Nanobody substitutions against a DUF423-domain-containing protein from Mortierellaceae

Target, a DUF423-domain-containing protein (possibly one domain of it): MMSSSFFLRAAALVGGMGVMSAAYGAHGLSKRVNGDEGKVKSWNTAANIQMIQAVALLAISQSPALMAKASGRYGASLILLGTTLFSGSIYGLILDQEKTIARALKLGPMTPLGGLTLICGWFALAL
Starting nanobody, residues counted sequentially along the chain: QVQLVESGGGLVQAGGSLRLSCAASGSFSRVITMGWYRQAPGKQREVVATSKSDGTTNYADSVKGRFTISRDNDKNTVDLQMNNLKPEDTADYYCRAFVQLSWPLYSTYWGQGTQVTVSS

Backbone model:
Amino acid sequence: MMSSSFFLRAAALVGGMGVMSAAYGAHGLSKRVNGDEGKVKSWNTAANIQMIQAVALLAISQSPALMAKASGRYGASLILLGTTLFSGSIYGLILDQEKTIARALKLGPMTPLGGLTLICGWFALAL
Amino acid sequence: QVQLVESGGGLVQAGGSLRLSCAASGSFSRVITMGWYRQAPGKQREVVATSKSDGTTNYADSVKGRFTISRDNDKNTVDLQMNNLKPEDTADYYCRAFVQLSWPLYSTYWGQGTQVTVSS
């Protein structure tokens, strides 16, 4: 199910969306967050982490050794999921201008969970 | 969340001194930058002085030599000692903090302001 072709396409999407997010952080986000430079910094960190993981996924997709091992495939899957949770939750938290308790709780725990998932994915590559 | 509480404003005669204080409290990992801004009636808000956690300070040209910013990293407070005050220093003074909530989440906070009036 999770093939080299799947991870290659996922890497392309995640990387492309990461560059788009970085462009928005540089050109449009400041108006949306009323000049809150802290939120702009948070957004740009999320985009940069996302682009790093896209490069990792691309490299993993083109490694016969990693794709042959269950730990390589599970590692790539965890990196993809972790990126989505980590960067996605940060984007969502910043775009949530209303700062509702229910929305914050829904997205807030996803950031550290995504980070842990990324860590586990990276270490799985070494097994 | 984070709250900034200012104190120390008031009415003073020209040539006098005032000390403003601001304390940051709430849920955060650390305060990166704290500073003072001011806004006179009919004018845009301008930076007065800033202090980074590493001790780096910056001052507006109009207040250099008269104002001194100091910071207590342990208490998350910033003070502004204002000496040789002039009527043109009359403004609302605002505390601002650039805060790390939890990496990689950052945000900027403002106090409610304290009025400084310098009479001739």

All structures here are computed models, and whether each change helps or hurts binding is likewise a computed prediction that no experiment has checked.

1. The first round makes two substitutions in CDR3 of the binder, F98Y and Y106V. F98 lies against the target's helical residues E37, G38 and K41. Y106 rests on G38 and K41, and its backbone hydrogen-bonds to the backbone of K39 and to S42. One change adds a hydroxyl to an aromatic ring; the other replaces a ring with a small branched side chain. The modelled interface deteriorates, and the starting design remains the incumbent. Neither new side chain settles into a position the model can vouch for. A likely reason is that valine is too small to cover what the tyrosine ring covered, though the pair leaves the share of F98Y open.

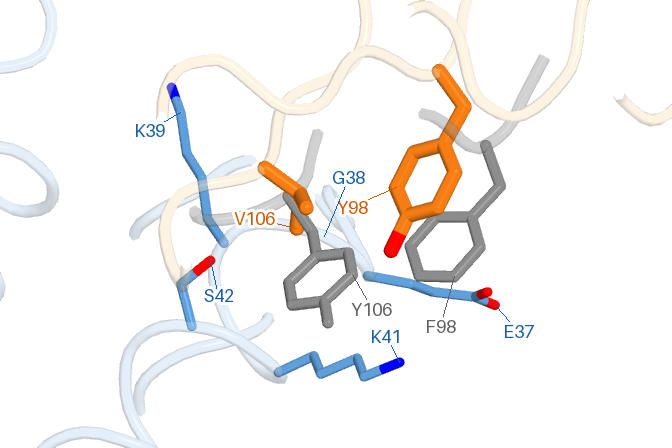
F98Y and Y106V near target residues E37, G38, K39, K41 and S42, with the old side chains in gray, the new ones in orange and the target in blue. Each close-up shows one of several predicted models, with close polar atoms joined by dashes; only those that persist from model to model count as bonds in the text.

2. This round tests a single substitution, S107D, also in CDR3. S107 hydrogen-bonds to D36, a target residue in a loop at the edge of the site. Aspartate is still polar and only a little larger than serine, but it brings a negative charge. The result is a large predicted loss, and the incumbent stands. The model gives no dependable placement for D107. Repulsion probably contributes, since the new charge sits close to D36, which is negative too.

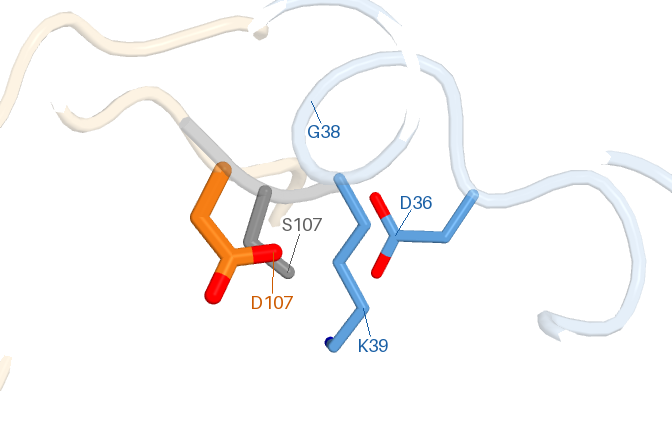
S107D near target residues D36, G38 and K39.

3. Next comes T108N, one position further along CDR3. T108 bonds to D36 twice over, once through its backbone and once through its side chain. Asparagine is polar as well and could in principle also hydrogen-bond. Even so, the modelled interface deteriorates, and the incumbent is kept. Where N108 ends up is uncertain, so the contacts do not explain the loss. At most, it suggests that a polar side chain is not sufficient here by itself.

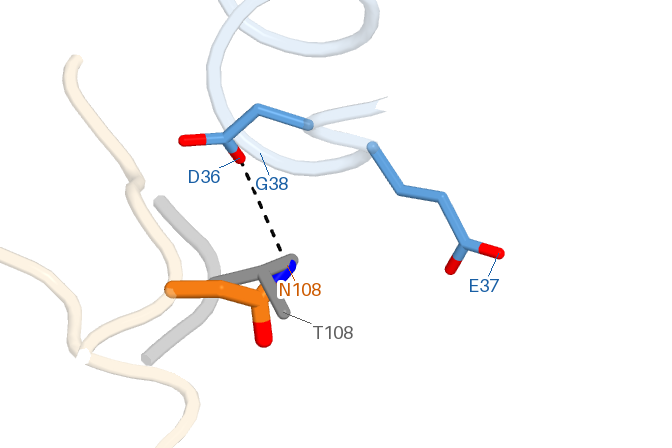
T108N near target residues D36, E37 and G38.

4. Two neighbours change together, Y106H and S107L. Y106 covers G38 and K41 and holds K39 and S42 through its backbone, while S107 makes its hydrogen bond to D36. The first substitution swaps a large ring for a smaller, more polar one; the second swaps a small polar side chain for a greasy one. Predicted binding falls steeply, and the incumbent is unchanged. Neither replacement is placed with confidence. One plausible factor is that leucine's side chain cannot hydrogen-bond to D36, but the round does not separate the two effects.

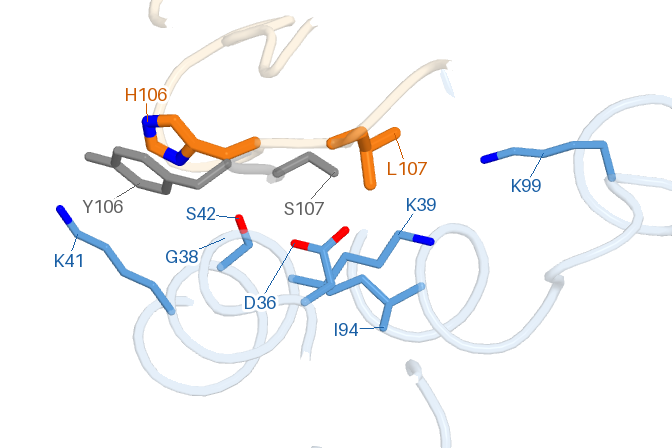
Y106H and S107L near target residues D36, G38, K39, K41, S42, I94 and K99.

5. The substitutions are P104I and S107H. P104 sits against T45, F86 and I90 on the target's helices, and its backbone hydrogen-bonds to S42. S107 again starts from its bond to D36. Isoleucine keeps position 104 hydrophobic, and histidine keeps position 107 polar. The outcome is nonetheless a large predicted loss, with the incumbent retained. Neither new residue has a trustworthy position. Isoleucine lacks proline's rigid ring, so the loop may hold its shape less well, but S107H could be responsible just as easily.

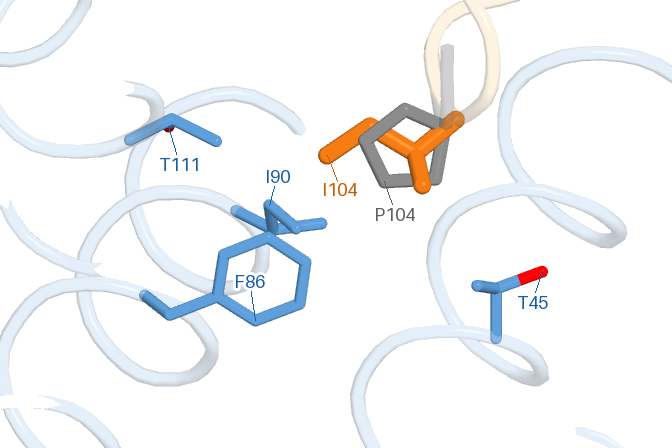
P104I near target residues T45, F86, I90 and T111.

6. S107H returns, this time beside L105F. L105 makes a hydrophobic contact with I90, and S107 bonds to D36. Phenylalanine is also hydrophobic, but bulkier than leucine. The modelled interface deteriorates again, though less severely than in the previous round, and the incumbent holds its place. The model is unsure of both F105 and H107. The extra bulk at either position may be hard to fit; which one matters more cannot be read from the pair.

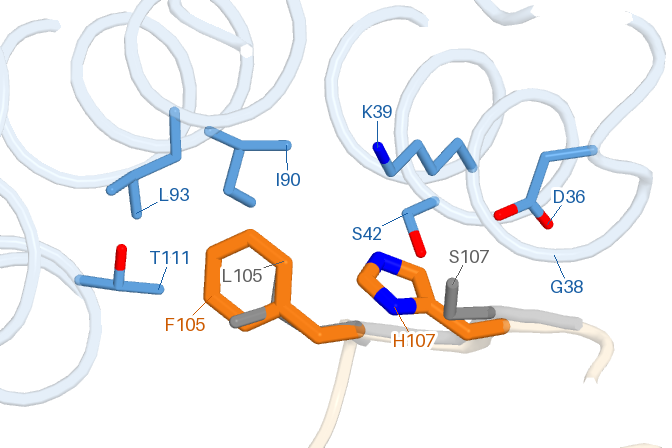
L105F and S107H near target residues D36, G38, K39, S42, I90, L93 and T111.

7. P104S and L105N make two adjacent hydrophobic residues polar. In the incumbent, P104 packs against T45, F86 and I90 and reaches S42 through its backbone, while L105 touches I90. A large predicted loss follows, and neither substitution is carried forward. S104 and N105 both lack a reliable placement. The likely reason is a mismatch in polarity: F86 and I90 are greasy, and serine and asparagine offer them little.

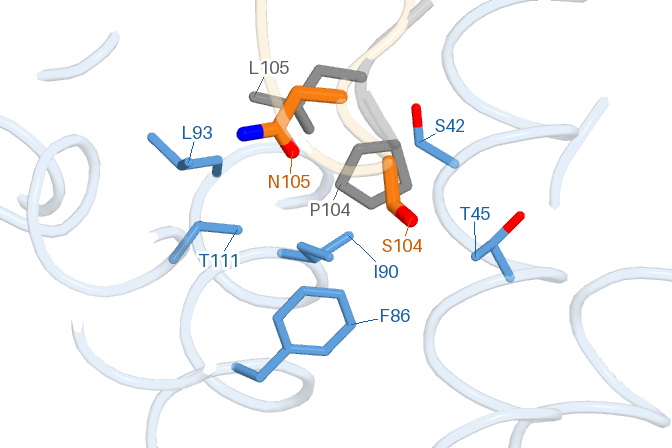
P104S and L105N near target residues S42, T45, F86, I90, L93 and T111.

8. This round leaves CDR3 alone and changes I32E in CDR1 and S53I in CDR2. Neither I32 nor S53 has a steady contact with the target. One substitution turns a hydrophobic residue into a negatively charged one, and the other does roughly the reverse, making a small polar residue hydrophobic. The modelled interface improves, so the design with E32 and I53 becomes the incumbent. The new residues do not touch the target steadily either. The one new contact appears elsewhere, where the side chain of T108 now hydrogen-bonds to the backbone of G38. How the two distant changes lead to this is not evident from the contacts, and the credit cannot be divided between them.

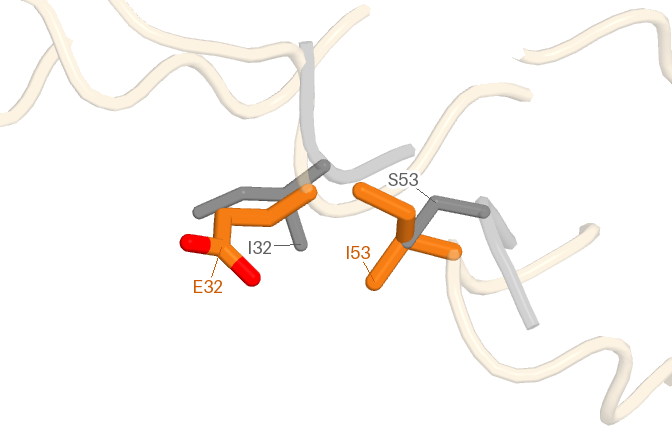
I32E and S53I, with no target residue close enough to be drawn.

9. Starting from the new incumbent, L105V is tried alone. L105 still packs against I90, and valine is a slightly shorter hydrophobic residue. Small as the substitution looks, the predicted loss is large, and L105 stays. V105 has no settled position in the model. Valine's shorter side chain probably fills the space beside I90 less well, which would make size matter here as well as greasiness.

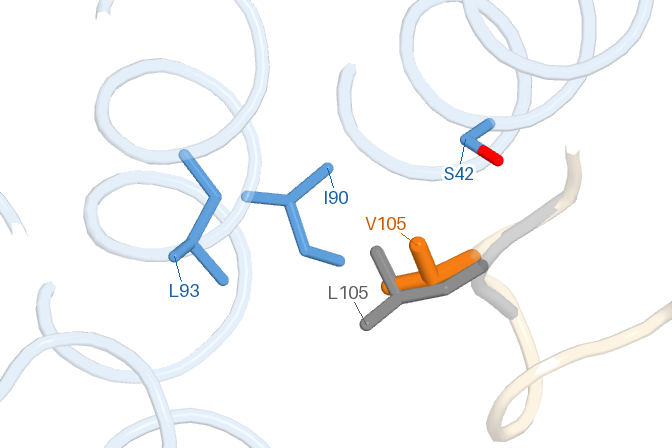
L105V near target residues S42, I90 and L93.

10. Two histidines go in side by side, Y106H and S107H. The residues they replace are the tyrosine over G38 and K41, with its backbone bonds to K39 and S42, and the serine bonded to D36. Computed binding drops sharply, and the incumbent survives. Neither histidine is confidently placed. Histidine's ring is smaller and more polar than tyrosine's, so it may cover the helix poorly, though the change at 107 could account for part of the loss.

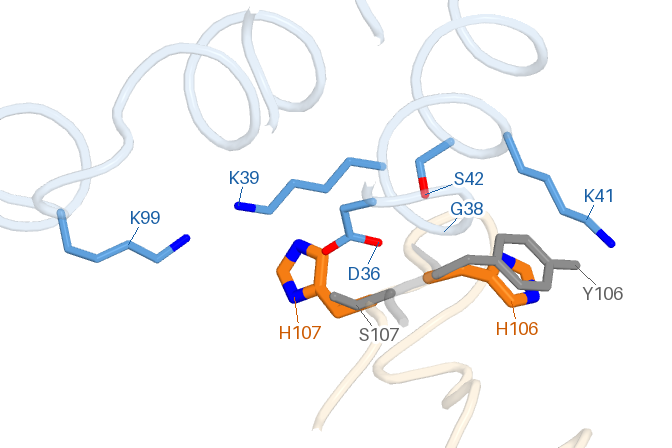
Y106H and S107H near target residues D36, G38, K39, K41, S42 and K99.

11. Y106R tests position 106 without a partner. The tyrosine still covers G38 and K41 and bonds through its backbone to K39 and S42. Arginine is long enough to reach across a surface, but it is positively charged and has no aromatic ring. The round ends in a large predicted loss, and Y106 is kept. R106 finds no firm position. With K41 next to it, like charges probably repel, and here the effect belongs to this one substitution.

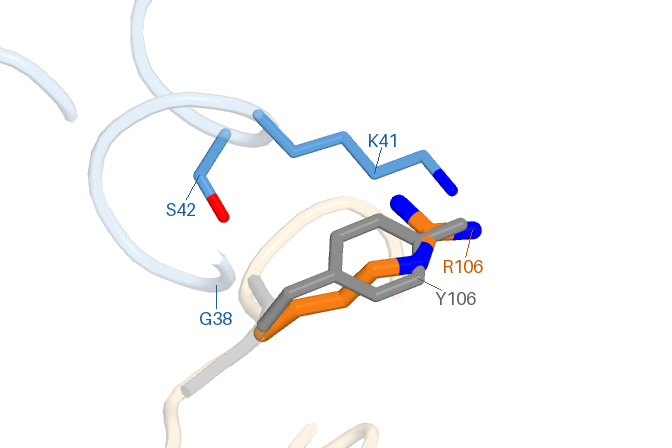
Y106R near target residues G38, K41 and S42.

12. T33E in CDR1 is combined with Y106W in CDR3. T33 has no steady target contact. Y106 has the same role as before, lying over G38 and K41 with backbone bonds to K39 and S42, and tryptophan would put a larger aromatic surface there. The modelled interface improves by a large margin, and the design with E33 and W106 becomes the incumbent. E33 stays clear of the target. W106 keeps every contact the tyrosine had and also packs against S42 and T45, while P104 now reaches T111. The broader ring is a reasonable explanation for the gain, but T33E was not tested separately, so its share is unknown.

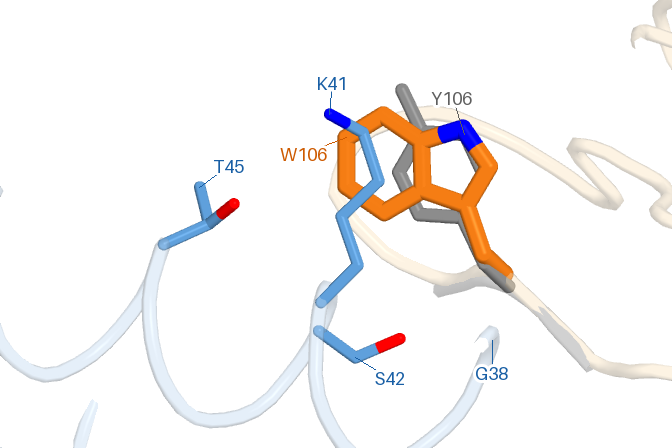
Y106W near target residues G38, K41, S42 and T45.

13. L105N and W106D put two polar residues in the middle of CDR3. L105 packs against I90; W106 covers G38, K41, S42 and T45 and keeps its backbone bonds to K39 and S42. Aspartate might be expected to attract the positively charged K41. Instead, a large predicted loss results, and the incumbent does not change. Neither new side chain is reliably positioned. Any attraction to K41 apparently does not make up for the lost hydrophobic and aromatic surface, although the two substitutions cannot be judged separately.

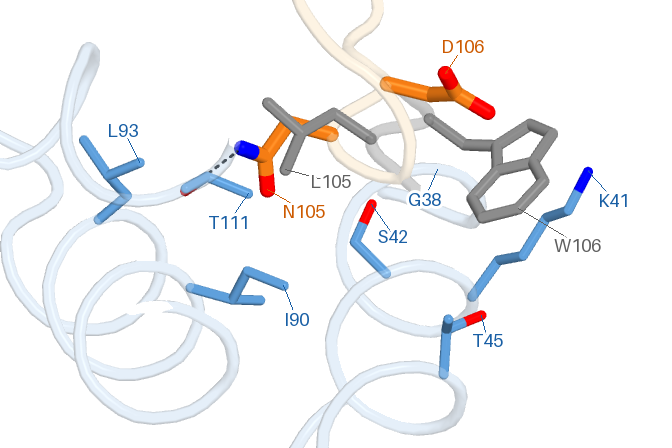
L105N and W106D near target residues G38, K41, S42, T45, I90, L93 and T111.

14. W106V and S107I replace the tryptophan and its serine neighbour with branched hydrophobic residues. W106 spreads over G38, K41, S42 and T45 and bonds through its backbone to K39 and S42, and S107 bonds to D36. Predicted binding is much weaker, and both substitutions are dropped. The model commits to no position for V106 or I107. Isoleucine's side chain cannot replace the serine's hydrogen bond and valine covers far less than tryptophan, so either change, or both, may be to blame.

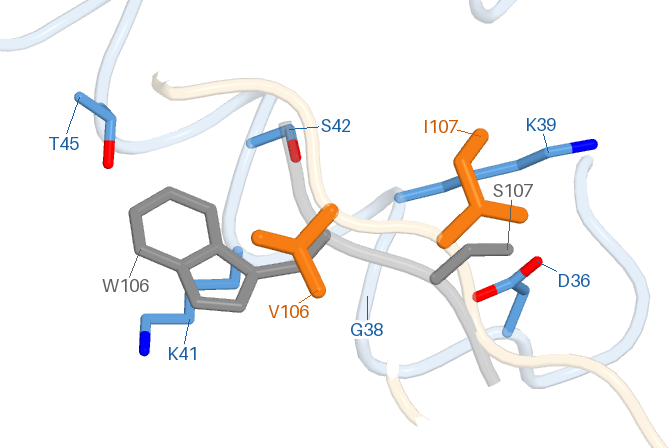
W106V and S107I near target residues D36, G38, K39, K41, S42 and T45.

15. The milder pair L105I and S107A comes next. Isoleucine is the same size as leucine but branches differently, and alanine is serine without its hydroxyl. L105 starts on I90 and S107 on D36. Mild or not, the pair brings a large predicted loss, and the incumbent remains. This time the model does place the new residues: I105 still packs against I90, but A107 makes only slight contact with D36, G38 and K39, and P104 no longer reaches T111. Losing the serine's hydrogen bond is the clearest likely cause, though L105I may add to it.

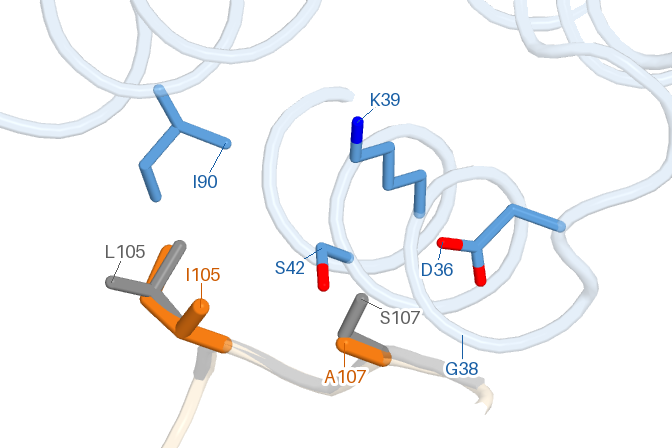
L105I and S107A near target residues D36, G38, K39, S42 and I90.

16. T108V is made alone. T108 touches D36 in several ways, through a backbone hydrogen bond, a side-chain hydrogen bond and packing, and its side chain also bonds to the backbone of G38. Valine has nearly the same shape but no hydroxyl. The modelled interface improves, and V108 joins the incumbent. The backbone bond to D36 and the packing remain, while both side-chain hydrogen bonds disappear. The contact list alone would suggest a loss, so it does not explain the gain. Perhaps the hydroxyl is costly to bury and its bonds repay too little.

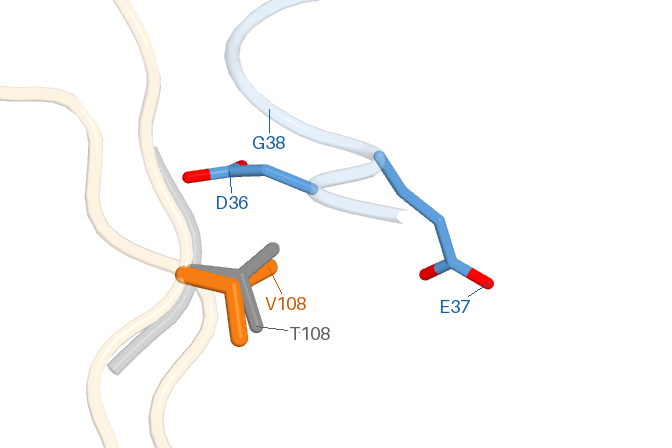
T108V near target residues D36, E37 and G38.

The best design overall is the one from this last round. It carries I32E, T33E, S53I, Y106W and T108V, and its predicted gain over the starting nanobody is large.

Final nanobody: QVQLVESGGGLVQAGGSLRLSCAASGSFSRVEEMGWYRQAPGKQREVVATSKIDGTTNYADSVKGRFTISRDNDKNTVDLQMNNLKPEDTADYYCRAFVQLSWPLWSVYWGQGTQVTVSS

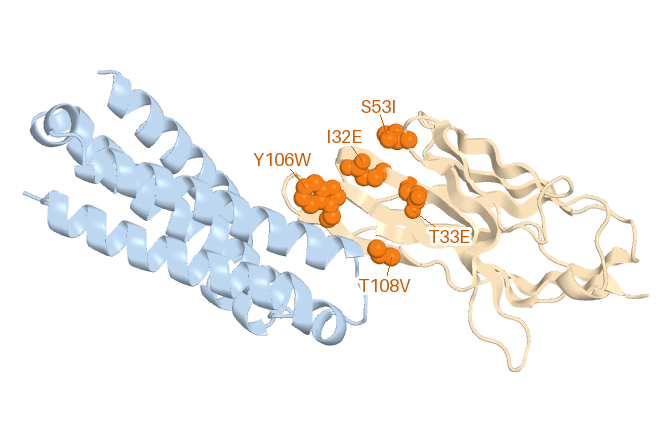
The whole final complex, with the target in pale blue, the binder in pale orange and the side chains that differ from the start as orange spheres.

What this target wants from a binder, as far as the predictions go, is a CDR3 that lays hydrophobic and aromatic side chains along its helices and ends in a close fit at the D36 loop. Position 106 favors a large aromatic residue: tryptophan appears in the strongest designs, while valine, histidine, arginine and aspartate all accompany losses. Only arginine was tested there alone, so it gives the cleanest warning, against a positive charge beside K41. Position 105 favors leucine over I90. Valine alone is costly, and phenylalanine, asparagine and isoleucine do poorly in pairs. Position 104 appears to favor proline, since isoleucine and serine both fail there, again only in pairs.

At position 107 the predictions favor a small side chain that can hydrogen-bond to D36, as serine does. Aspartate is the one replacement tested alone, and it argues against negative charge; histidine, leucine, isoleucine and alanine all lose in company. Position 108 favors valine over threonine and threonine over asparagine, so a compact branched shape seems to matter more than side-chain hydrogen bonds. R96, in a salt bridge with E37, and W103, against T45 and F86, were never varied and are best kept. F98 was changed only once, in a pair that lost, so keeping it is the cautious choice. The changes at 32, 33 and 53 came with gains but touch nothing on the target, and their separate effects remain unknown.